Q: What surface does the binder cover on the target, succinate dehydrogenase assembly factor 2 from Alloalcanivorax?

A: The site is a patch of helices and adjoining loops, where hydrophobic side chains lie among charged and polar ones. All structures and binding effects here are computed, with no experimental measurements behind them.

Q: The target sequence is MTPPESLDIAEQKRRFHWQCRRGASEVEVVLNAYLERFFEVDDEQRRARFARLLECEDVDLLEWFTRRSEPEDPELRAFVAELLDRVAQKG

The starting design, a 65-residue minibinder, is HDYREELRGILAKVEEMGPDEGDRYLEAQIRRLKEARERAGSPRERERLEYALTFVELYHKIEFN

In silico complex, binder last:
């Protein structure tokens, strides 16, 4: 009997939850919303962009998530813009 | 002064509430922050309140929309 597909993804989510622990609770809310709603359904490319986002500094994330500035990298900029639109929409 | 401590307090209270009470609490905090922004006595205080308001509105959409 193969385990449910969610077991491998659930373990991946647990590892990213540790990385979502930040000094800024407001950043964690947005990051956790992505993990809970989109991480399992997104493709590997989007998950890799999320991993890249987790490496950014909290100061930058705070400004991006409040729309005070944008990432310089165009791919990260597009991902953040999509992330904010997606987490603000109904499930 | 530090919007992050105020936000942390708001988030903690919402976590203790049920969904209906939390939704109403957040709506009240949004109104309170908008009123405080109107009365802000300095550009620095206004900017602090705008940061807090932007995030509380985003959090409200994430959790209750």
């Amino acid at each position: 009997m193969t385990p449910p597909e969610s077991l491998d993804i659930a373990e991946q989510k647990r590892r990213f939850h540790w990385q979502c622990r930040r000094g800024a609770s407001e950043v964690e809310v947005v990051l956790n919303a992505y993990l809970e709603r989109f991480f399992e359904v997104d493709d590997e490319q989007r998950r890799a962009r999320f991993a890249r986002l987790l490496e950014c500094e909290d100061v930058d994330l705070l400004e991006w998530f409040t729309r005070r500035s944008e990432p310089e990298d165009p791919e990260l900029r597009a991902f953040v813009a999509e992330l904010l639109d997606r987490v603000a929409q109904k499930g | 002064h530090d919007y992050r401590e105020e936000l942390r307090g708001i988030l903690a209270k919402v976590e203790e509430m049920g969904p209906d009470e939390g939704d109403r609490y957040l709506e009240a905090q949004i109104r309170r922050l908008k009123e405080a922004r109107e009365r802000a006595g300095s550009p620095r205080e206004r900017e602090r309140l705008e940061y807090a308001l932007t995030f509380v509105e985003l959090y409200h959409k994430i959790e209750f929309n």

How do they fit together?

A: The starting design cannot be placed reliably on the target. It is the first baseline, and each candidate is compared with the best design so far.

Q: Does Arg8Gln, in the binder's first helix, weaken binding?

A: No, predicted binding looks unaffected. The replacement removes a positive charge, but neither version has a dependable position on the target. The baseline keeps Arg8.

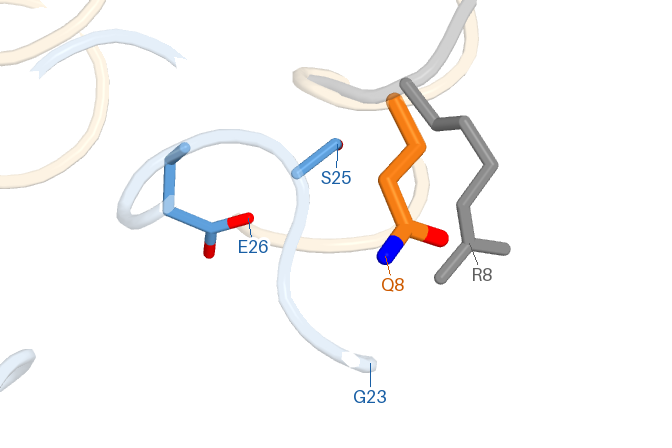
Arg8Gln near target Gly23, Ser25 and Glu26, with the old side chain gray, the new one orange and target residues blue. The close-ups each come from a single predicted structure, whose polar contacts are dashed; only those that persist from model to model count as bonds in the text.

Q: Does Phe55Leu, in the third helix, reduce the binder's hold?

A: Yes, the predicted hold is reduced, so Phe55 stays. Leucine offers less hydrophobic surface than the aromatic ring, but with both placements uncertain, no particular contact can be blamed.

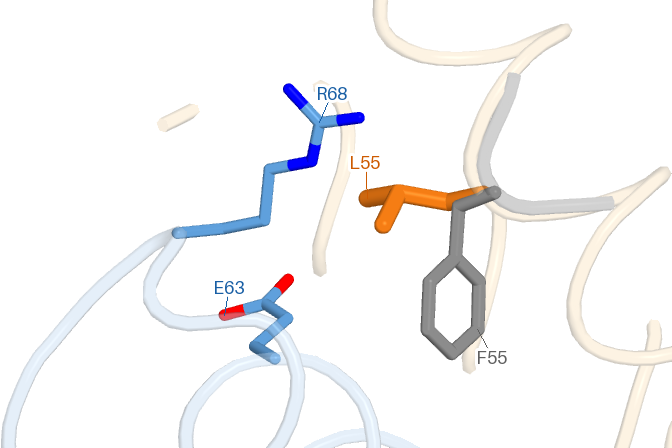
Phe55Leu near target Glu63 and Arg68, with the old binder overlaid on the new pose.

Q: Is complex formation favoured or disfavoured by Ile62Met, also in the third helix?

A: Disfavoured, in the prediction. A branched side chain becomes a longer, more flexible one, and the binder still finds no clear position. Ile62 is retained.

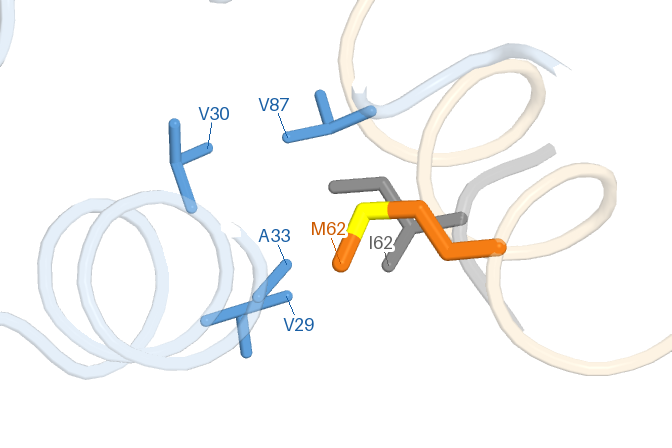
Ile62Met with target Val29, Val30, Ala33 and Val87.

Q: Does Tyr3His, in the first helix, weaken binding?

A: No, computed binding is about the same. The smaller, more polar ring leaves the placement unresolved, and the baseline stands.

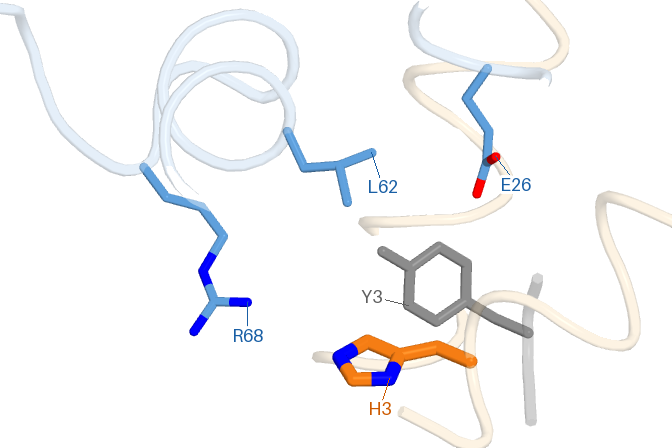
Tyr3His with target Glu26, Leu62 and Arg68.

Q: Does Leu58Phe, in the third helix, loosen the hold?

A: Yes, the hold is predicted to loosen, so Leu58 stays. The rigid ring may be harder to accommodate, though there are no trustworthy contacts to confirm that.

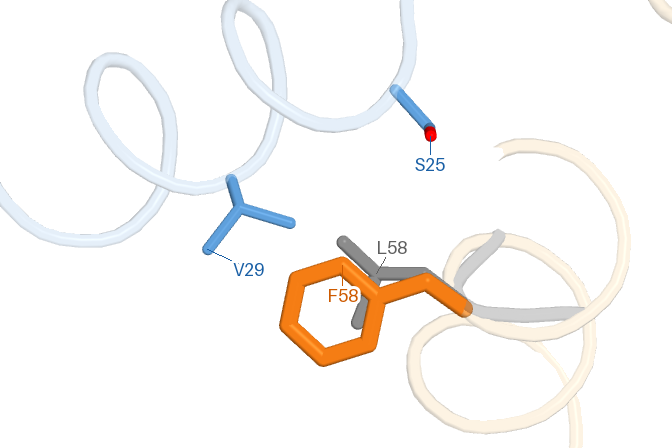
Leu58Phe near target Ser25 and Val29, with the old binder overlaid on the new pose.

Q: Does Ile62Gln favour or disfavour the complex?

A: It disfavours the modelled complex and is dropped. Placement remains uncertain, but since both methionine and polar glutamine fare worse, isoleucine's compact, branched shape may matter along with its hydrophobicity.

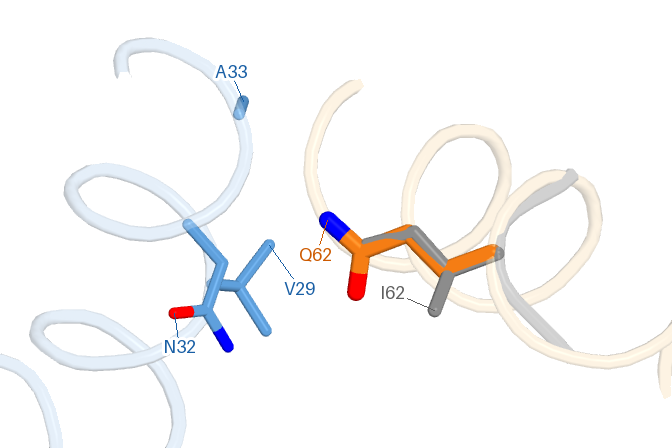
Ile62Gln near target Val29, Asn32 and Ala33, with the old binder overlaid on the new pose.

Q: Does Leu11Lys, in the first helix, weaken binding?

A: Yes, it is predicted to, and Leu11 remains. Putting a charge at a hydrophobic position could be costly, although neither version is placed well enough to tell.

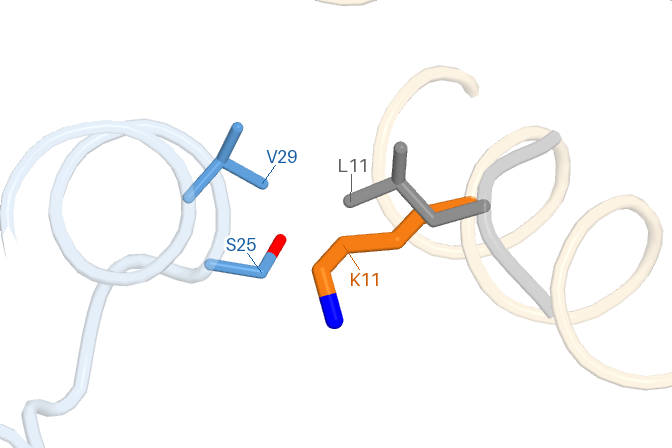
Leu11Lys with target Ser25 and Val29.

Q: Does Tyr51Ala, in the third helix, reduce the hold?

A: No, the predicted hold becomes far firmer. The binder now takes up a well-defined position, with Ala51 against target Arg68. Plausibly the bulky tyrosine keeps the helix from seating, while a methyl group leaves room. This candidate becomes the baseline.

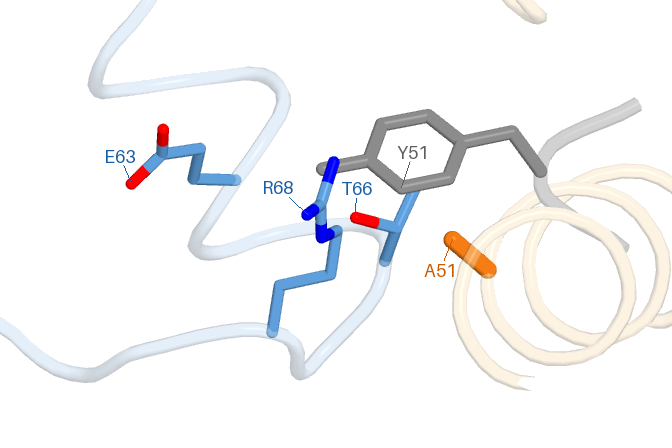
Tyr51Ala with target Glu63, Thr66 and Arg68.

Q: Is complex formation favoured or disfavoured by Thr54Tyr, one turn further along?

A: Neither; predicted formation is essentially unaffected. Threonine touches target Thr66 and Arg67, and tyrosine also reaches Phe65. Meanwhile, binder Arg8 loses its salt bridge to target Glu26, which may offset the added packing. The replacement is not kept.

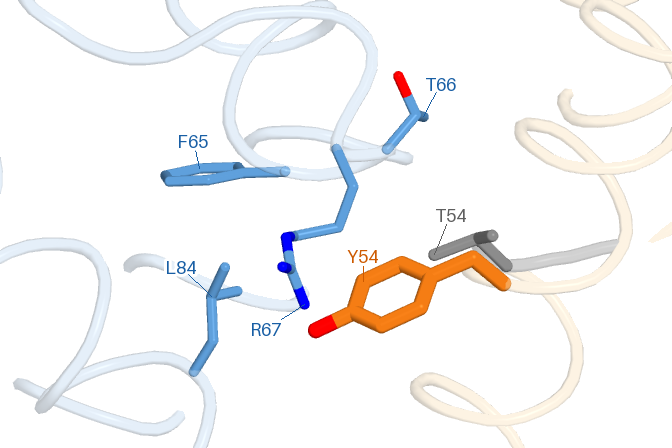
Thr54Tyr with target Phe65, Thr66, Arg67 and Leu84.

Q: Does Thr54Asn weaken binding?

A: No, it strengthens predicted binding and joins Ala51 in the baseline. Asparagine gives up the contact with target Arg67, but stays against Thr66 and forms a hydrogen bond to its backbone. That well-placed polar bond seems worth more than the wider reach of tyrosine.

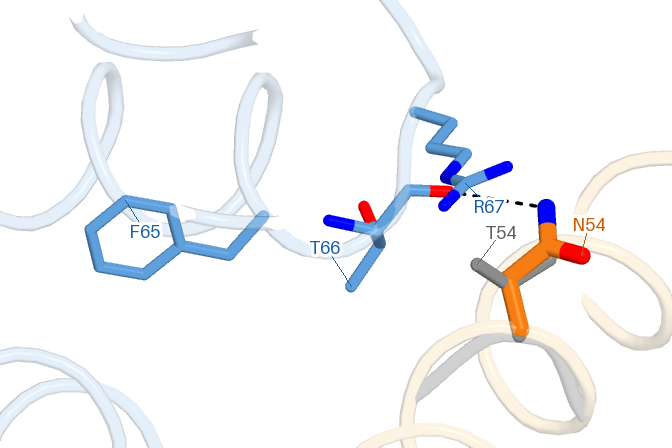
Thr54Asn with target Phe65, Thr66 and Arg67.

Q: Does Tyr3Met lessen the hold on the target?

A: No, the modelled hold becomes firmer, and Met3 is carried forward. Tyrosine rests only on target Leu62, whereas methionine also meets Thr66 and Arg68. Its flexible, nonpolar chain probably follows this surface better than a ring does. Histidine made no difference here, though on a binder that was not yet seated.

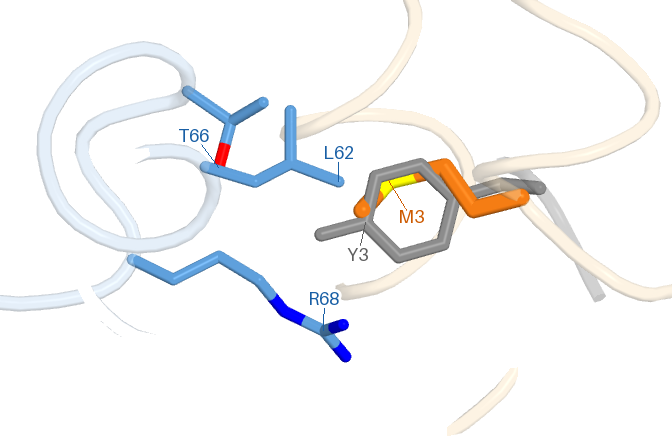
Tyr3Met with target Leu62, Thr66 and Arg68.

Q: Is the complex favoured or disfavoured by Ala52Ile, in the third helix?

A: Neither, as computed. Neither side chain makes lasting contact with the target. Binder Phe55 picks up contacts with target Val30 and Phe65, but without an overall benefit, so Ala52 stays.

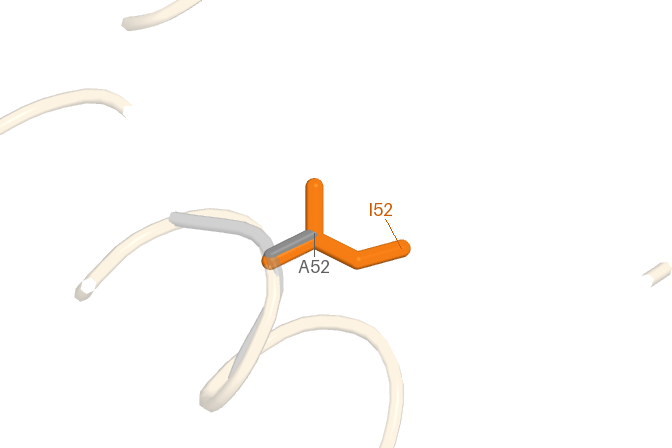
Ala52Ile, with no target residue near enough to draw.

Q: Does Glu63Tyr, near the end of that helix, weaken binding?

A: Yes, predicted binding is far weaker. Glutamate has no steady partner, while tyrosine lies against target His17, Arg21 and Val29. Elsewhere, binder Arg4 gains packing with target Glu26, and binder Leu11 loses touch with target Ser25. The ring may shift the binder unfavourably, or the lost negative charge may matter; the contacts alone don't account for so large a drop. Glu63 is retained.

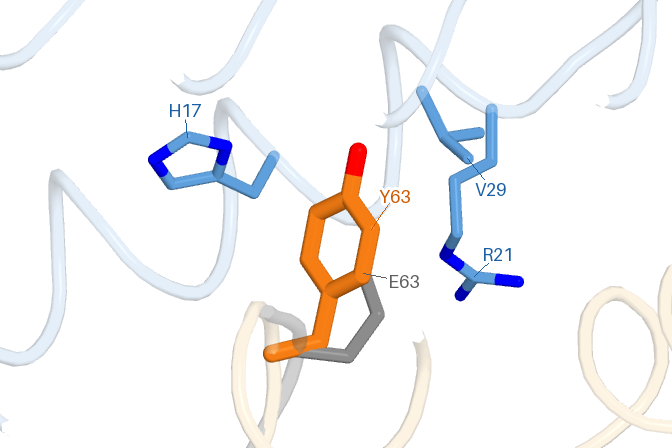
Glu63Tyr with target His17, Arg21 and Val29, the old binder overlaid on the new pose.

Q: Does Arg4Asn, in the first helix, reduce the hold?

A: Yes, the expected hold is reduced. Both side chains touch target Leu62, but only arginine forms a salt bridge with target Glu26. Asparagine is short and neutral, so losing that charge pair is the likely cause. The baseline keeps Arg4.

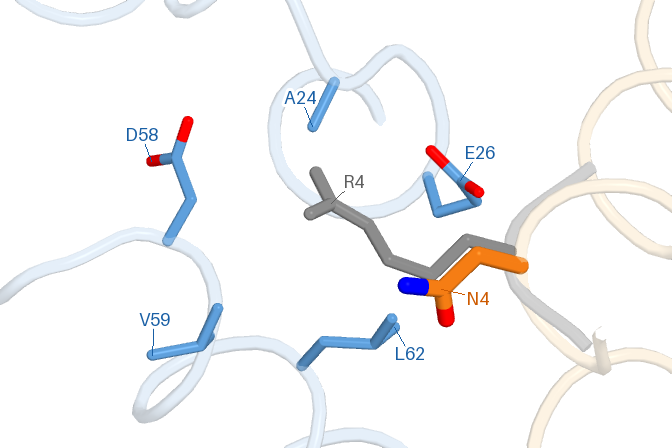
Arg4Asn with target Ala24, Glu26, Asp58, Val59 and Leu62.

Q: Is complex formation favoured or disfavoured by Pro19Glu, in the second helix?

A: Neither; the prediction is about the same. Proline and glutamate both stay clear of the target, so the new charge has no evident partner there. The baseline is unchanged.

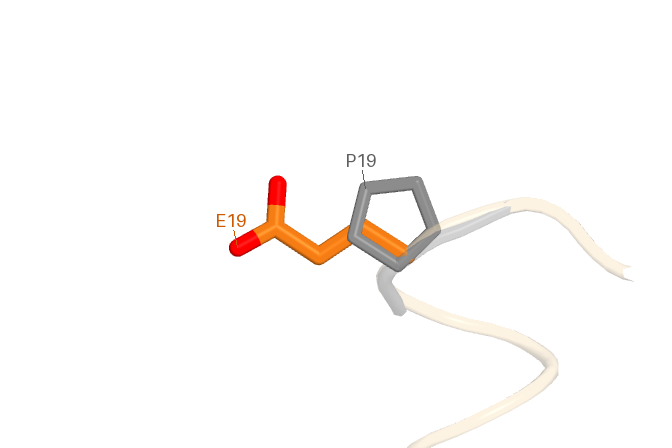
Pro19Glu, with no target residue in range to show.

Q: Does Tyr59Gly, in the third helix, weaken binding?

A: Yes, by a wide margin in the prediction. Tyrosine lies against target Val29, and with glycine the binder no longer has a reliable position. Removing the ring probably costs hydrophobic packing, and glycine may also destabilise the helix. Tyr59 stays.

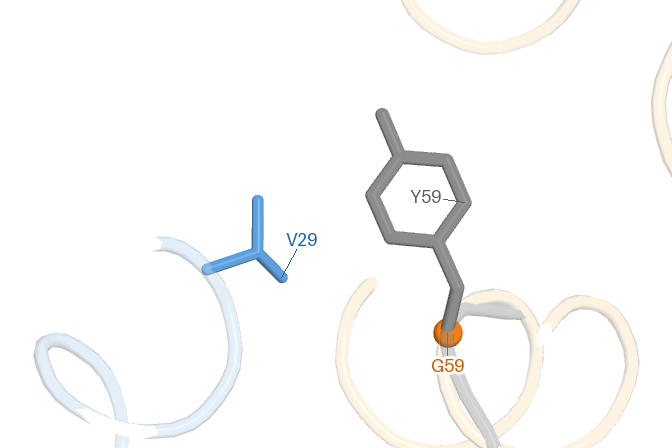
Tyr59Gly near target Val29, with the variant overlaid on the earlier design's pose.

Q: Which design is best overall?

A: The one carrying Tyr3Met/Tyr51Ala/Thr54Asn, which has a confidently modelled interface and is predicted to bind far better than the start. Its sequence is HDMREELRGILAKVEEMGPDEGDRYLEAQIRRLKEARERAGSPRERERLEAALNFVELYHKIEFN

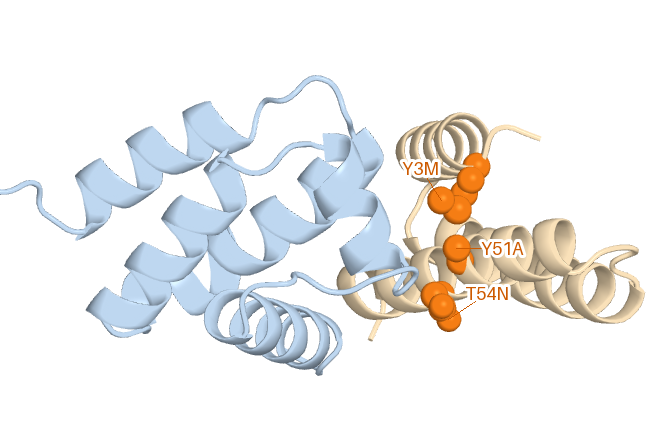
The final complex, with the target pale blue, the binder pale orange and the side chains that differ from the start as orange spheres.

Q: What does this target want from a binder?

A: The predictions favour an interface built from the binder's first and third helices. Near target Thr66 and Arg68, they favour a small residue at binder position 51, an asparagine at 54 that bonds to the Thr66 backbone, and a flexible methionine at 3 that also covers target Leu62.

Target Glu26 suits positive partners. Binder Arg4 and Arg8 both form salt bridges with it, though the evidence for needing the charge is clearer at position 4.

Hydrophobic side chains carry much of the rest. Binder Leu11, Tyr59 and Ile62 gather around target Val29, with Ile62 extending to Val30, Ala33 and Val87. Binder Phe55 lies on target Glu26 and Thr66. Binder Leu58 and Lys61 meet target Ala88, whose backbone forms a hydrogen bond with binder Asn65.

The predictions argue against tyrosine at 51 or 63, glycine at 59 and losing the arginine at 4. They also discourage lysine at 11, leucine at 55, phenylalanine at 58, and methionine or glutamine at 62, although those results come from a binder whose placement was uncertain. The replacements at 19 and 52, off the interface, offer no predicted gain.